Q: What is the target, and where is the binder modelled to sit?

A: The target is a plasmid stabilization system protein. The binder, a nanobody, sits against a mostly helical surface that mixes hydrophobic and charged side chains.

Q: Here is the target sequence: MSFQVRWSAAARADLLRLHDFLLDRAQTVEDLGAADLAIAAVEHAVANQLSRTPFIFRRVGASLTTRELIIPHGTTGYVARYEILPEIVLILGVRHQREEDYH

And here is the starting nanobody: EVQLVESGGGLVQPGGSLRLSCAASGFTFSNYTMSWVRQAPGKGLEWIGRIFFDGFTDYNPSLKSLVTISRDNSKNTLYLQMNSLRAEDTATYYCARAVTREGRFAYWGQGTTVTVSS

Folding the sequences together gives this model.
Amino acid sequence: MSFQVRWSAAARADLLRLHDFLLDRAQTVEDLGAADLAIAAVEHAVANQLSRTPFIFRRVGASLTTRELIIPHGTTGYVARYEILPEIVLILGVRHQREEDYH
Amino acid sequence: EVQLVESGGGLVQPGGSLRLSCAASGFTFSNYTMSWVRQAPGKGLEWIGRIFFDGFTDYNPSLKSLVTISRDNSKNTLYLQMNSLRAEDTATYYCARAVTREGRFAYWGQGTTVTVSS
């Protein structure tokens, strides 16, 4: 009835990196909570949207199976790059919209 | 009000096993990364690991072979399984929310003490 969402090792490393980045910049209790909520937003969007409708999001280059999910969060956002395989969506990477060049 | 209450500590023999629990309330548990930290007598805080919403875990490399973190989001409970315990694992163990690697955290429990005798 839906696609199984799987995370590559690289995508999990990205998630850890993004979480650490937000925690390291946190200055208040509220910032620490916001770091967790931002990561939760990425995980929820991936789990809910890509398991059901992986084909409706933007393709990456000429690939028929490699796509990106834009995940808005507050005044910014995240991008999950994924590949569609038989019955599986494989998450290849996650980044902040403006950080791809240095991560 | 955010509350975290650890339990399950006690005296254990070297080589033994122990499971610690942390009951969470006052927040939407499933939206937060949860962590375990410990403090041996006279030492600083040592980060053990964290667990994400979906159960993915990230461990302190020096403790990875000794510990397993799990969570039950339906019961708002965090767990720490410890095996092959050694005298140097004697510490107060805390569950916490939003812990940096430098040991800054927003909320933590009162701790539960594990003593590994000998």

How are its variants compared?

A: Every structure and outcome is computed, with effects on binding read from models of the complex rather than measured. Each round makes one substitution in the reference, the best design so far. Numbering is sequential along each chain, not an antibody scheme.

Q: What happens when binder threonine 33, in CDR1, goes to alanine?

A: Predicted binding is weaker. Thr33 rests against target His19 and hydrogen bonds to target Asp36, while alanine hardly reaches either. Binder Asn31 and Tyr32 also lose some packing, so threonine may help position the loop.

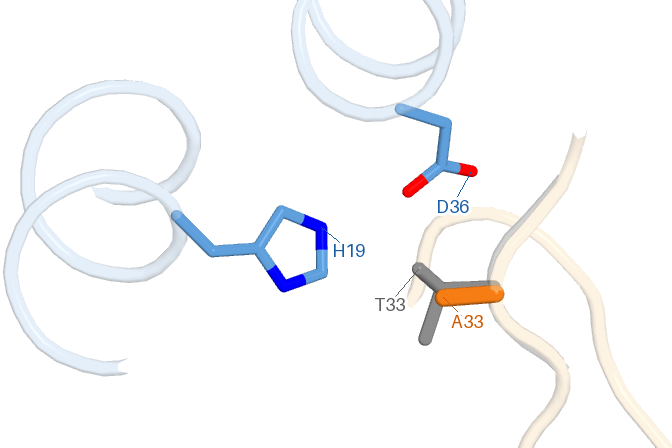
Threonine 33 to alanine, with the old side chain gray, the new one orange, and target His19 and Asp36 blue. Here and below, any dashes link polar atoms that lie close in one sampled model; a bond that most other predictions lack is treated as absent in the text.

Q: And alanine 98 to arginine, in CDR3?

A: The modelled interface deteriorates sharply. Ala98 sits against target Leu32, and the arginine variant cannot be placed reliably. A long, charged side chain probably does not fit this hydrophobic spot.

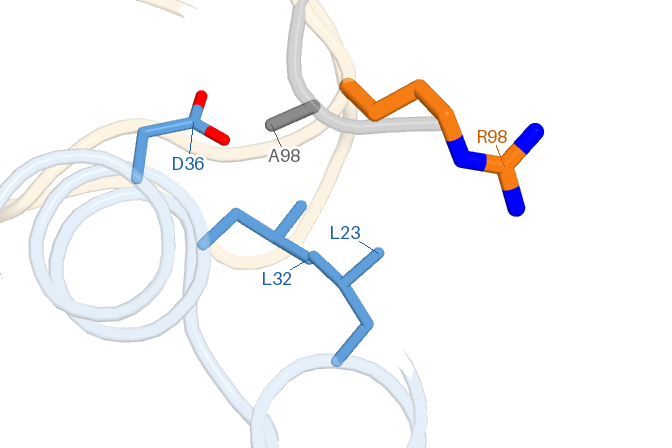
Alanine 98 to arginine, overlaid on the reference pose, with target Leu23, Leu32 and Asp36.

Q: What about arginine 101 to leucine, in the same loop?

A: Predicted affinity decreases greatly. Arg101 forms a salt bridge with target Asp20, which leucine cannot do. The missing charge is a plausible cause, though there is no dependable pose to inspect.

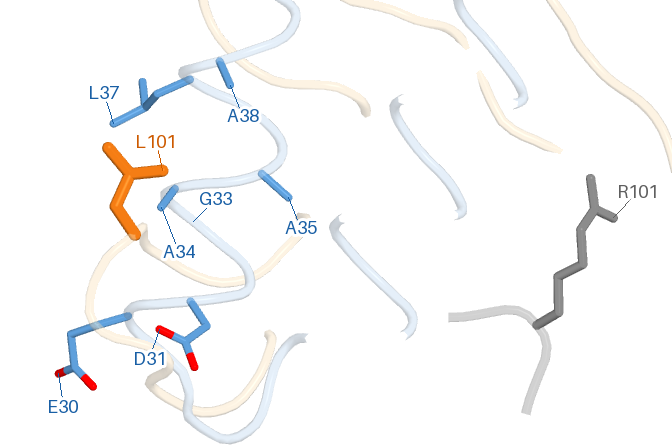
Arginine 101 to leucine, overlaid on the reference pose, with target residues including Glu30, Asp31 and Leu37.

Q: How does phenylalanine 56 to tyrosine, in CDR2, fare?

A: It comes out far behind in the prediction. Both rings lie against target Arg12 and Leu16. Elsewhere, target Asp36 trades its hydrogen bond with binder Thr33 for one with the backbone of binder Ala98. These contacts do not explain so large a drop.

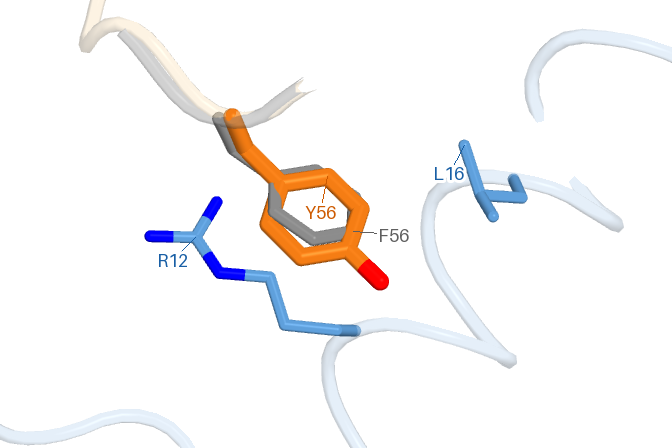
Phenylalanine 56 to tyrosine, beside target Arg12 and Leu16.

Q: And aspartate 58 to glutamate, also in CDR2?

A: This is expected to reduce affinity. Either acid touches target Leu16. Target Asp36 makes the same swap of partners, and binder Phe52 gains contact with target Glu43, leaving no clear reason for the decline.

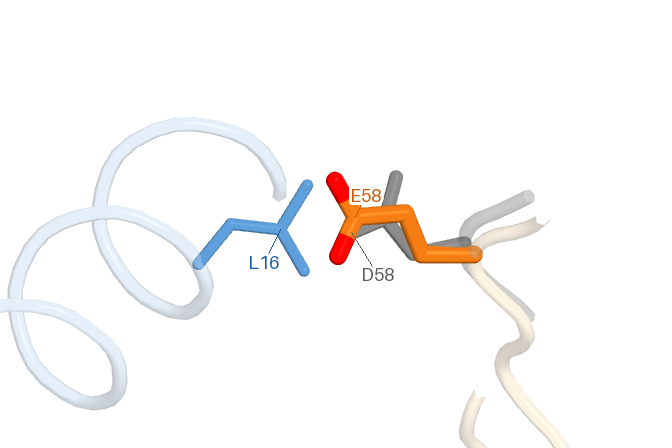
Aspartate 58 to glutamate, beside target Leu16.

Q: What does arginine 50 to leucine do in CDR2?

A: Predicted binding is much weaker. Arg50 donates a hydrogen bond to target His19 and forms a salt bridge with target Asp20. Leucine can supply neither, which may be why the model finds no convincing placement.

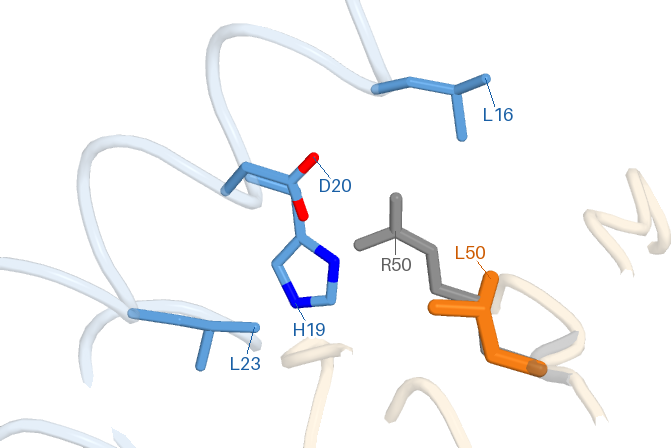
Arginine 50 to leucine, overlaid on the reference pose, with target Leu16, His19, Asp20 and Leu23.

Q: Back in CDR1, what about threonine 33 to histidine?

A: The modelled interface deteriorates badly, and the pose is uncertain. A ring may be too bulky where threonine fits against target His19 and Asp36. Together with alanine, this suggests a need for a small side chain that can hydrogen bond.

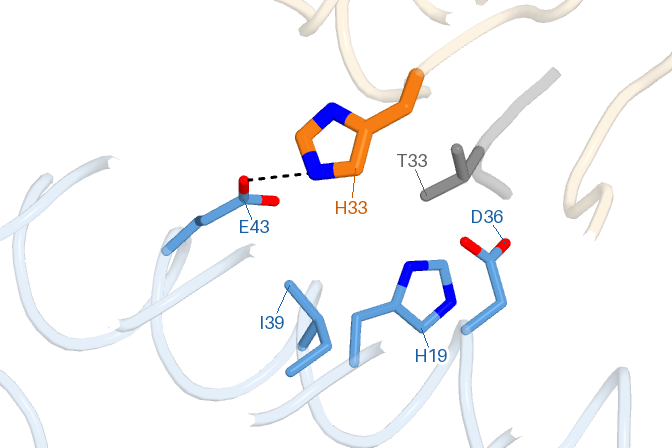
Threonine 33 to histidine, with target His19, Asp36, Ile39 and Glu43.

Q: And arginine 50 to methionine?

A: Predicted affinity decreases steeply, with no trustworthy pose. Methionine is long and flexible but neutral. As with leucine, the likely loss is arginine's polar pairing with target His19 and Asp20.

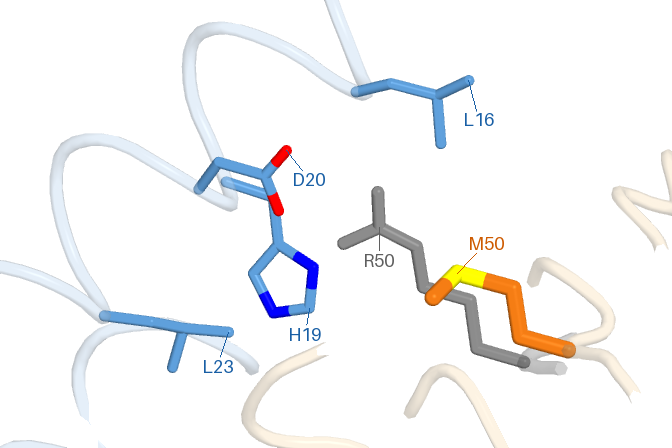
Arginine 50 to methionine, with target Leu16, His19, Asp20 and Leu23.

Q: What comes of asparagine 31 to valine, in CDR1?

A: It comes out behind in the prediction. Valine keeps the contact with target Leu37 but gives up the hydrogen bond to target His44, so the amide appears to contribute more than packing alone.

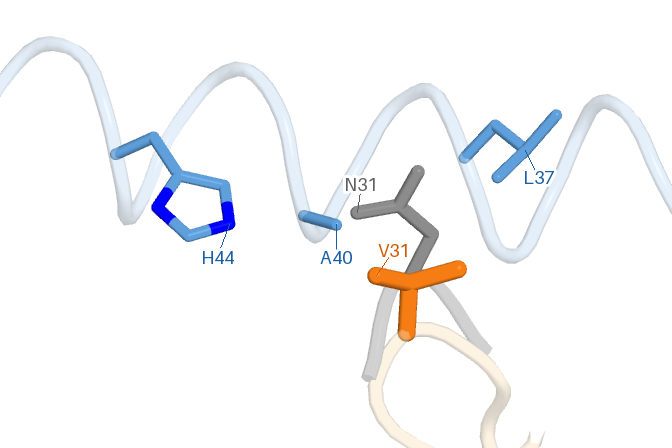
Asparagine 31 to valine, with target Leu37, Ala40 and His44.

Q: And tyrosine 107 to tryptophan, in CDR3?

A: That is expected to reduce affinity greatly. Tyr107 leans on target Val29. The larger ring might not fit there, but the variant's placement is too uncertain to tell.

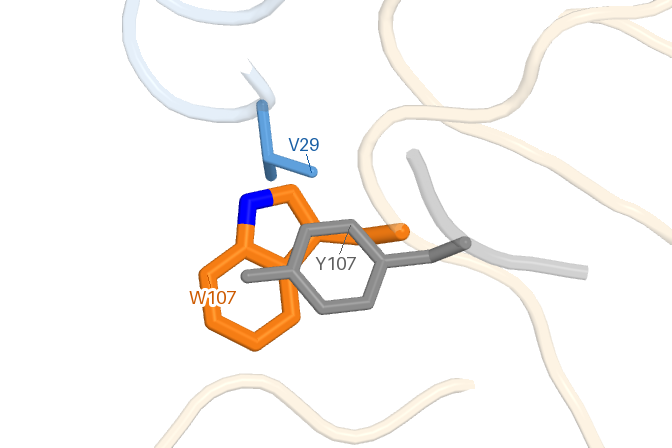
Tyrosine 107 to tryptophan, beside target Val29.

Q: What about arginine 104 to isoleucine, in that loop too?

A: Predicted binding is essentially unchanged, and the starting design remains the reference. Arg104 hydrogen bonds to the backbone of target Leu23 and Ala26. Isoleucine makes no consistent contact, while binder Arg101 gains packing against target Asp20. Those backbone bonds seem dispensable.

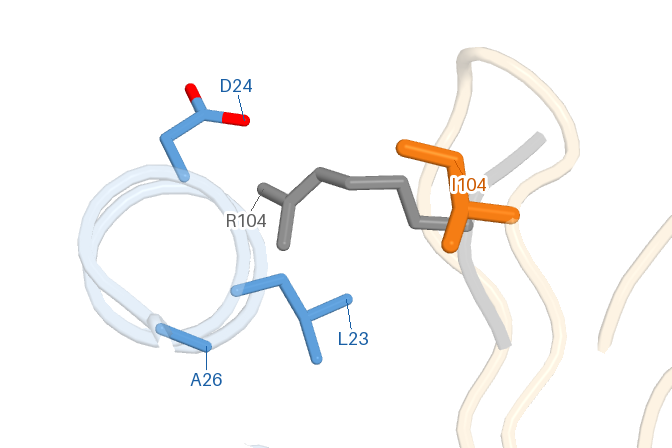
Arginine 104 to isoleucine, with target Leu23, Asp24 and Ala26.

Q: How does phenylalanine 56 to isoleucine fare?

A: The modelled interface improves, and this variant becomes the reference. Isoleucine keeps contact with target Arg12 and meets target Trp7 in place of Leu16. Binder Phe52 now touches target Glu43, and the backbone of binder Phe53 hydrogen bonds to it. Binder Asp54 exchanges its salt bridge with target Arg12 for a hydrogen bond to Trp7.

A compact, branched side chain may let CDR2 settle better than either aromatic ring does. Binder Thr33 loses its bond to target Asp36 here too, so that loss alone need not set a design back.

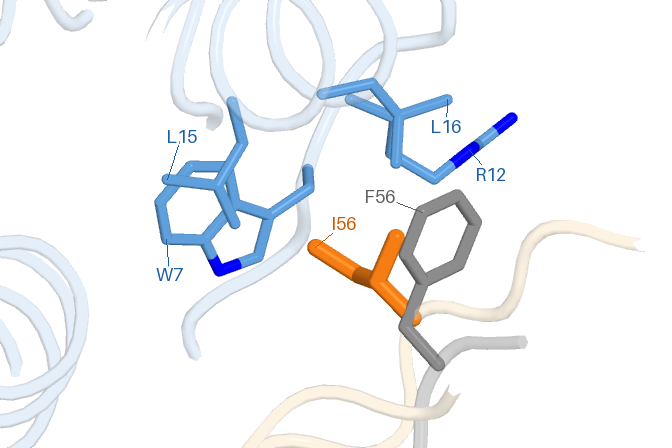
Phenylalanine 56 to isoleucine, with target Trp7, Arg12, Leu15 and Leu16.

Q: With Ile56 carried forward, what does tyrosine 32 to valine do in CDR1?

A: Predicted binding is far weaker. In the reference, Tyr32 lies across target Asp36 and Leu37. Valine is probably too short to cover that stretch of helix, and no reliable complex emerges.

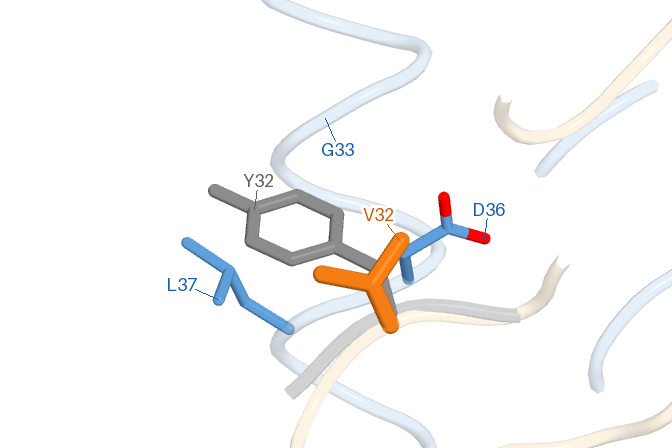
Tyrosine 32 to valine, overlaid on the reference pose, with target Gly33, Asp36 and Leu37.

Q: And arginine 101 to serine?

A: It falls far behind in the prediction, without a credible pose. Arg101 only grazes target Asp20 in this reference, so direct contact explains little. Since leucine also does poorly, positive charge near that acid may matter, or arginine may support the loop's shape.

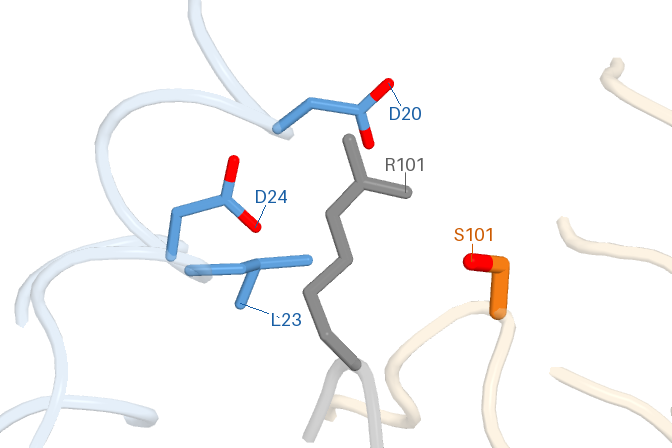
Arginine 101 to serine, overlaid on the reference pose, with target Asp20, Leu23 and Asp24.

Q: What about valine 99 to proline, in CDR3?

A: Predicted affinity decreases sharply, and the binder's position is unresolved. Val99 only brushes target Leu23, so there is little contact to lose. Proline restricts the backbone and removes an amide hydrogen, which could distort the loop.

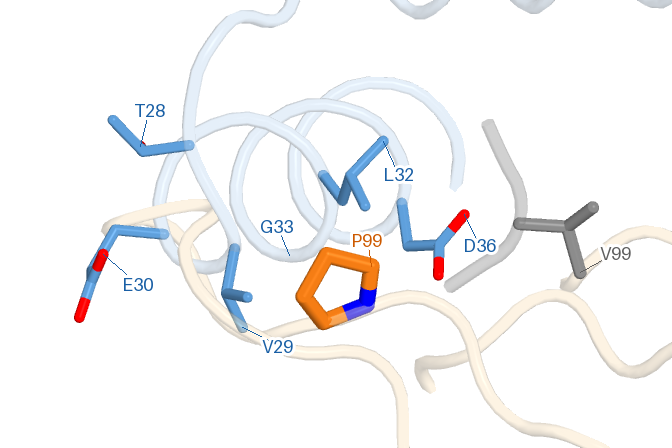
Valine 99 to proline, overlaid on the reference pose, with target residues including Val29, Leu32 and Asp36.

Q: And phenylalanine 52 to methionine, in CDR2?

A: The modelled interface deteriorates severely. Phe52 nestles among target Leu15, Leu16, His19, Ile39 and Glu43, whereas the methionine variant has no dependable placement. Both are hydrophobic, so the ring's broad, rigid shape is probably what counts.

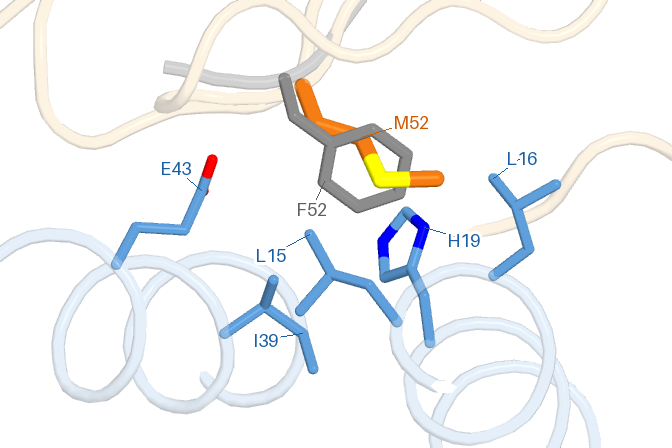
Phenylalanine 52 to methionine, overlaid on the reference pose, with target Leu15, Leu16, His19, Ile39 and Glu43.

Q: What happens with asparagine 31 to leucine?

A: A large loss of affinity is expected, and the pose is doubtful. Asn31 touches target Leu37 and hydrogen bonds to target His44. Leucine, like valine, cannot make that bond, and its greater bulk may add crowding.

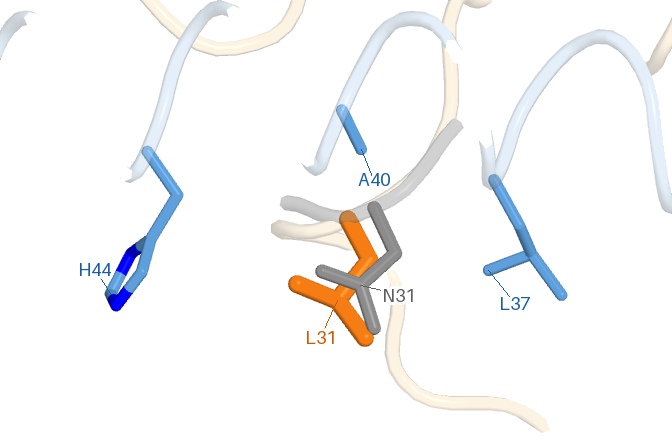
Asparagine 31 to leucine, with target Leu37, Ala40 and His44.

Q: And aspartate 54 to serine, in CDR2?

A: Predicted affinity increases greatly, making this the reference. Asp54 hydrogen bonds to target Trp7 but holds a negative charge close to target Glu43. Serine gives up the Trp7 bond, keeps the packing and backbone hydrogen bond with Glu43, and adds a side-chain bond to it. Binder Thr33 also regains its bond to target Asp36. Replacing charge repulsion with a hydrogen bond is the likely benefit.

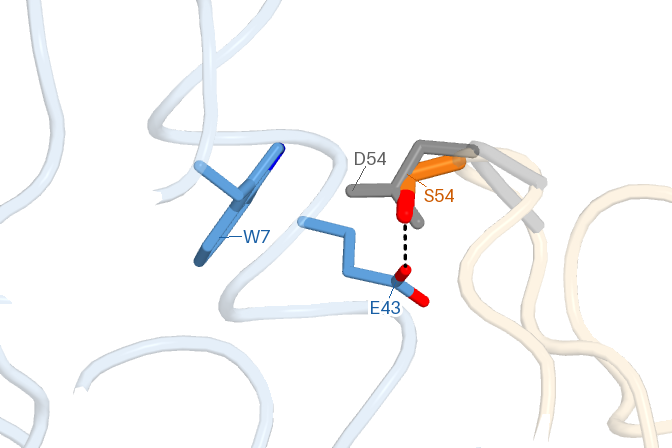
Aspartate 54 to serine, with target Trp7 and Glu43.

Q: Which design leads overall?

A: The one combining phenylalanine 56 to isoleucine with aspartate 54 to serine comes out far ahead of the start in the prediction, and its interface is modelled with confidence.

Its sequence is: EVQLVESGGGLVQPGGSLRLSCAASGFTFSNYTMSWVRQAPGKGLEWIGRIFFSGITDYNPSLKSLVTISRDNSKNTLYLQMNSLRAEDTATYYCARAVTREGRFAYWGQGTTVTVSS

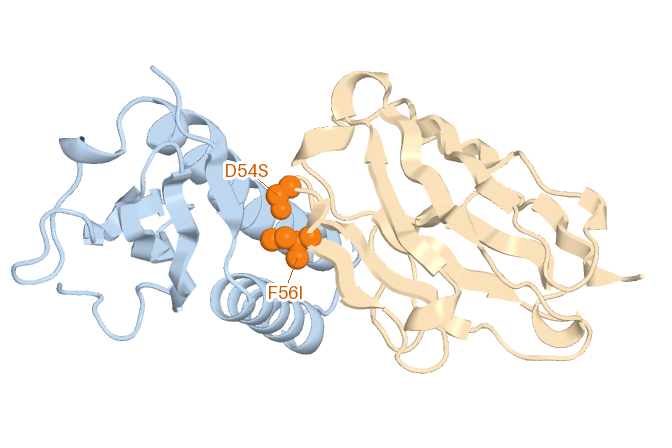
The whole final complex, with the target pale blue, the binder pale orange, and the substituted Ser54 and Ile56 side chains as orange spheres.

Q: So what does this target want from a binder?

A: In CDR2, the predictions favor an aromatic Phe52 in the patch around target Leu15, Leu16 and Ile39, and a branched Ile56 against target Trp7 and Arg12. With Ile56 present, they favor a small, neutral hydrogen bond donor at binder position 54, facing target Glu43.

They also favor positive charge toward target Asp20, supplied by binder Arg50 and Arg101. In CDR1, they prefer the amide of Asn31 for target His44, the ring of Tyr32 over target Asp36 and Leu37, and the small, polar Thr33 by target His19 and Asp36. In CDR3, a small Ala98 suits target Leu32 and Tyr107 suits target Val29, while binder position 104 tolerates isoleucine.

The predictions argue against an acid at binder position 54, neutral replacements at 50 or 101, hydrophobic ones at 31, and proline at 99. They also disfavor extra bulk at 33, 98 or 107, losing the ring at 32 or 52, and even the conservative choices of tyrosine at 56 and glutamate at 58.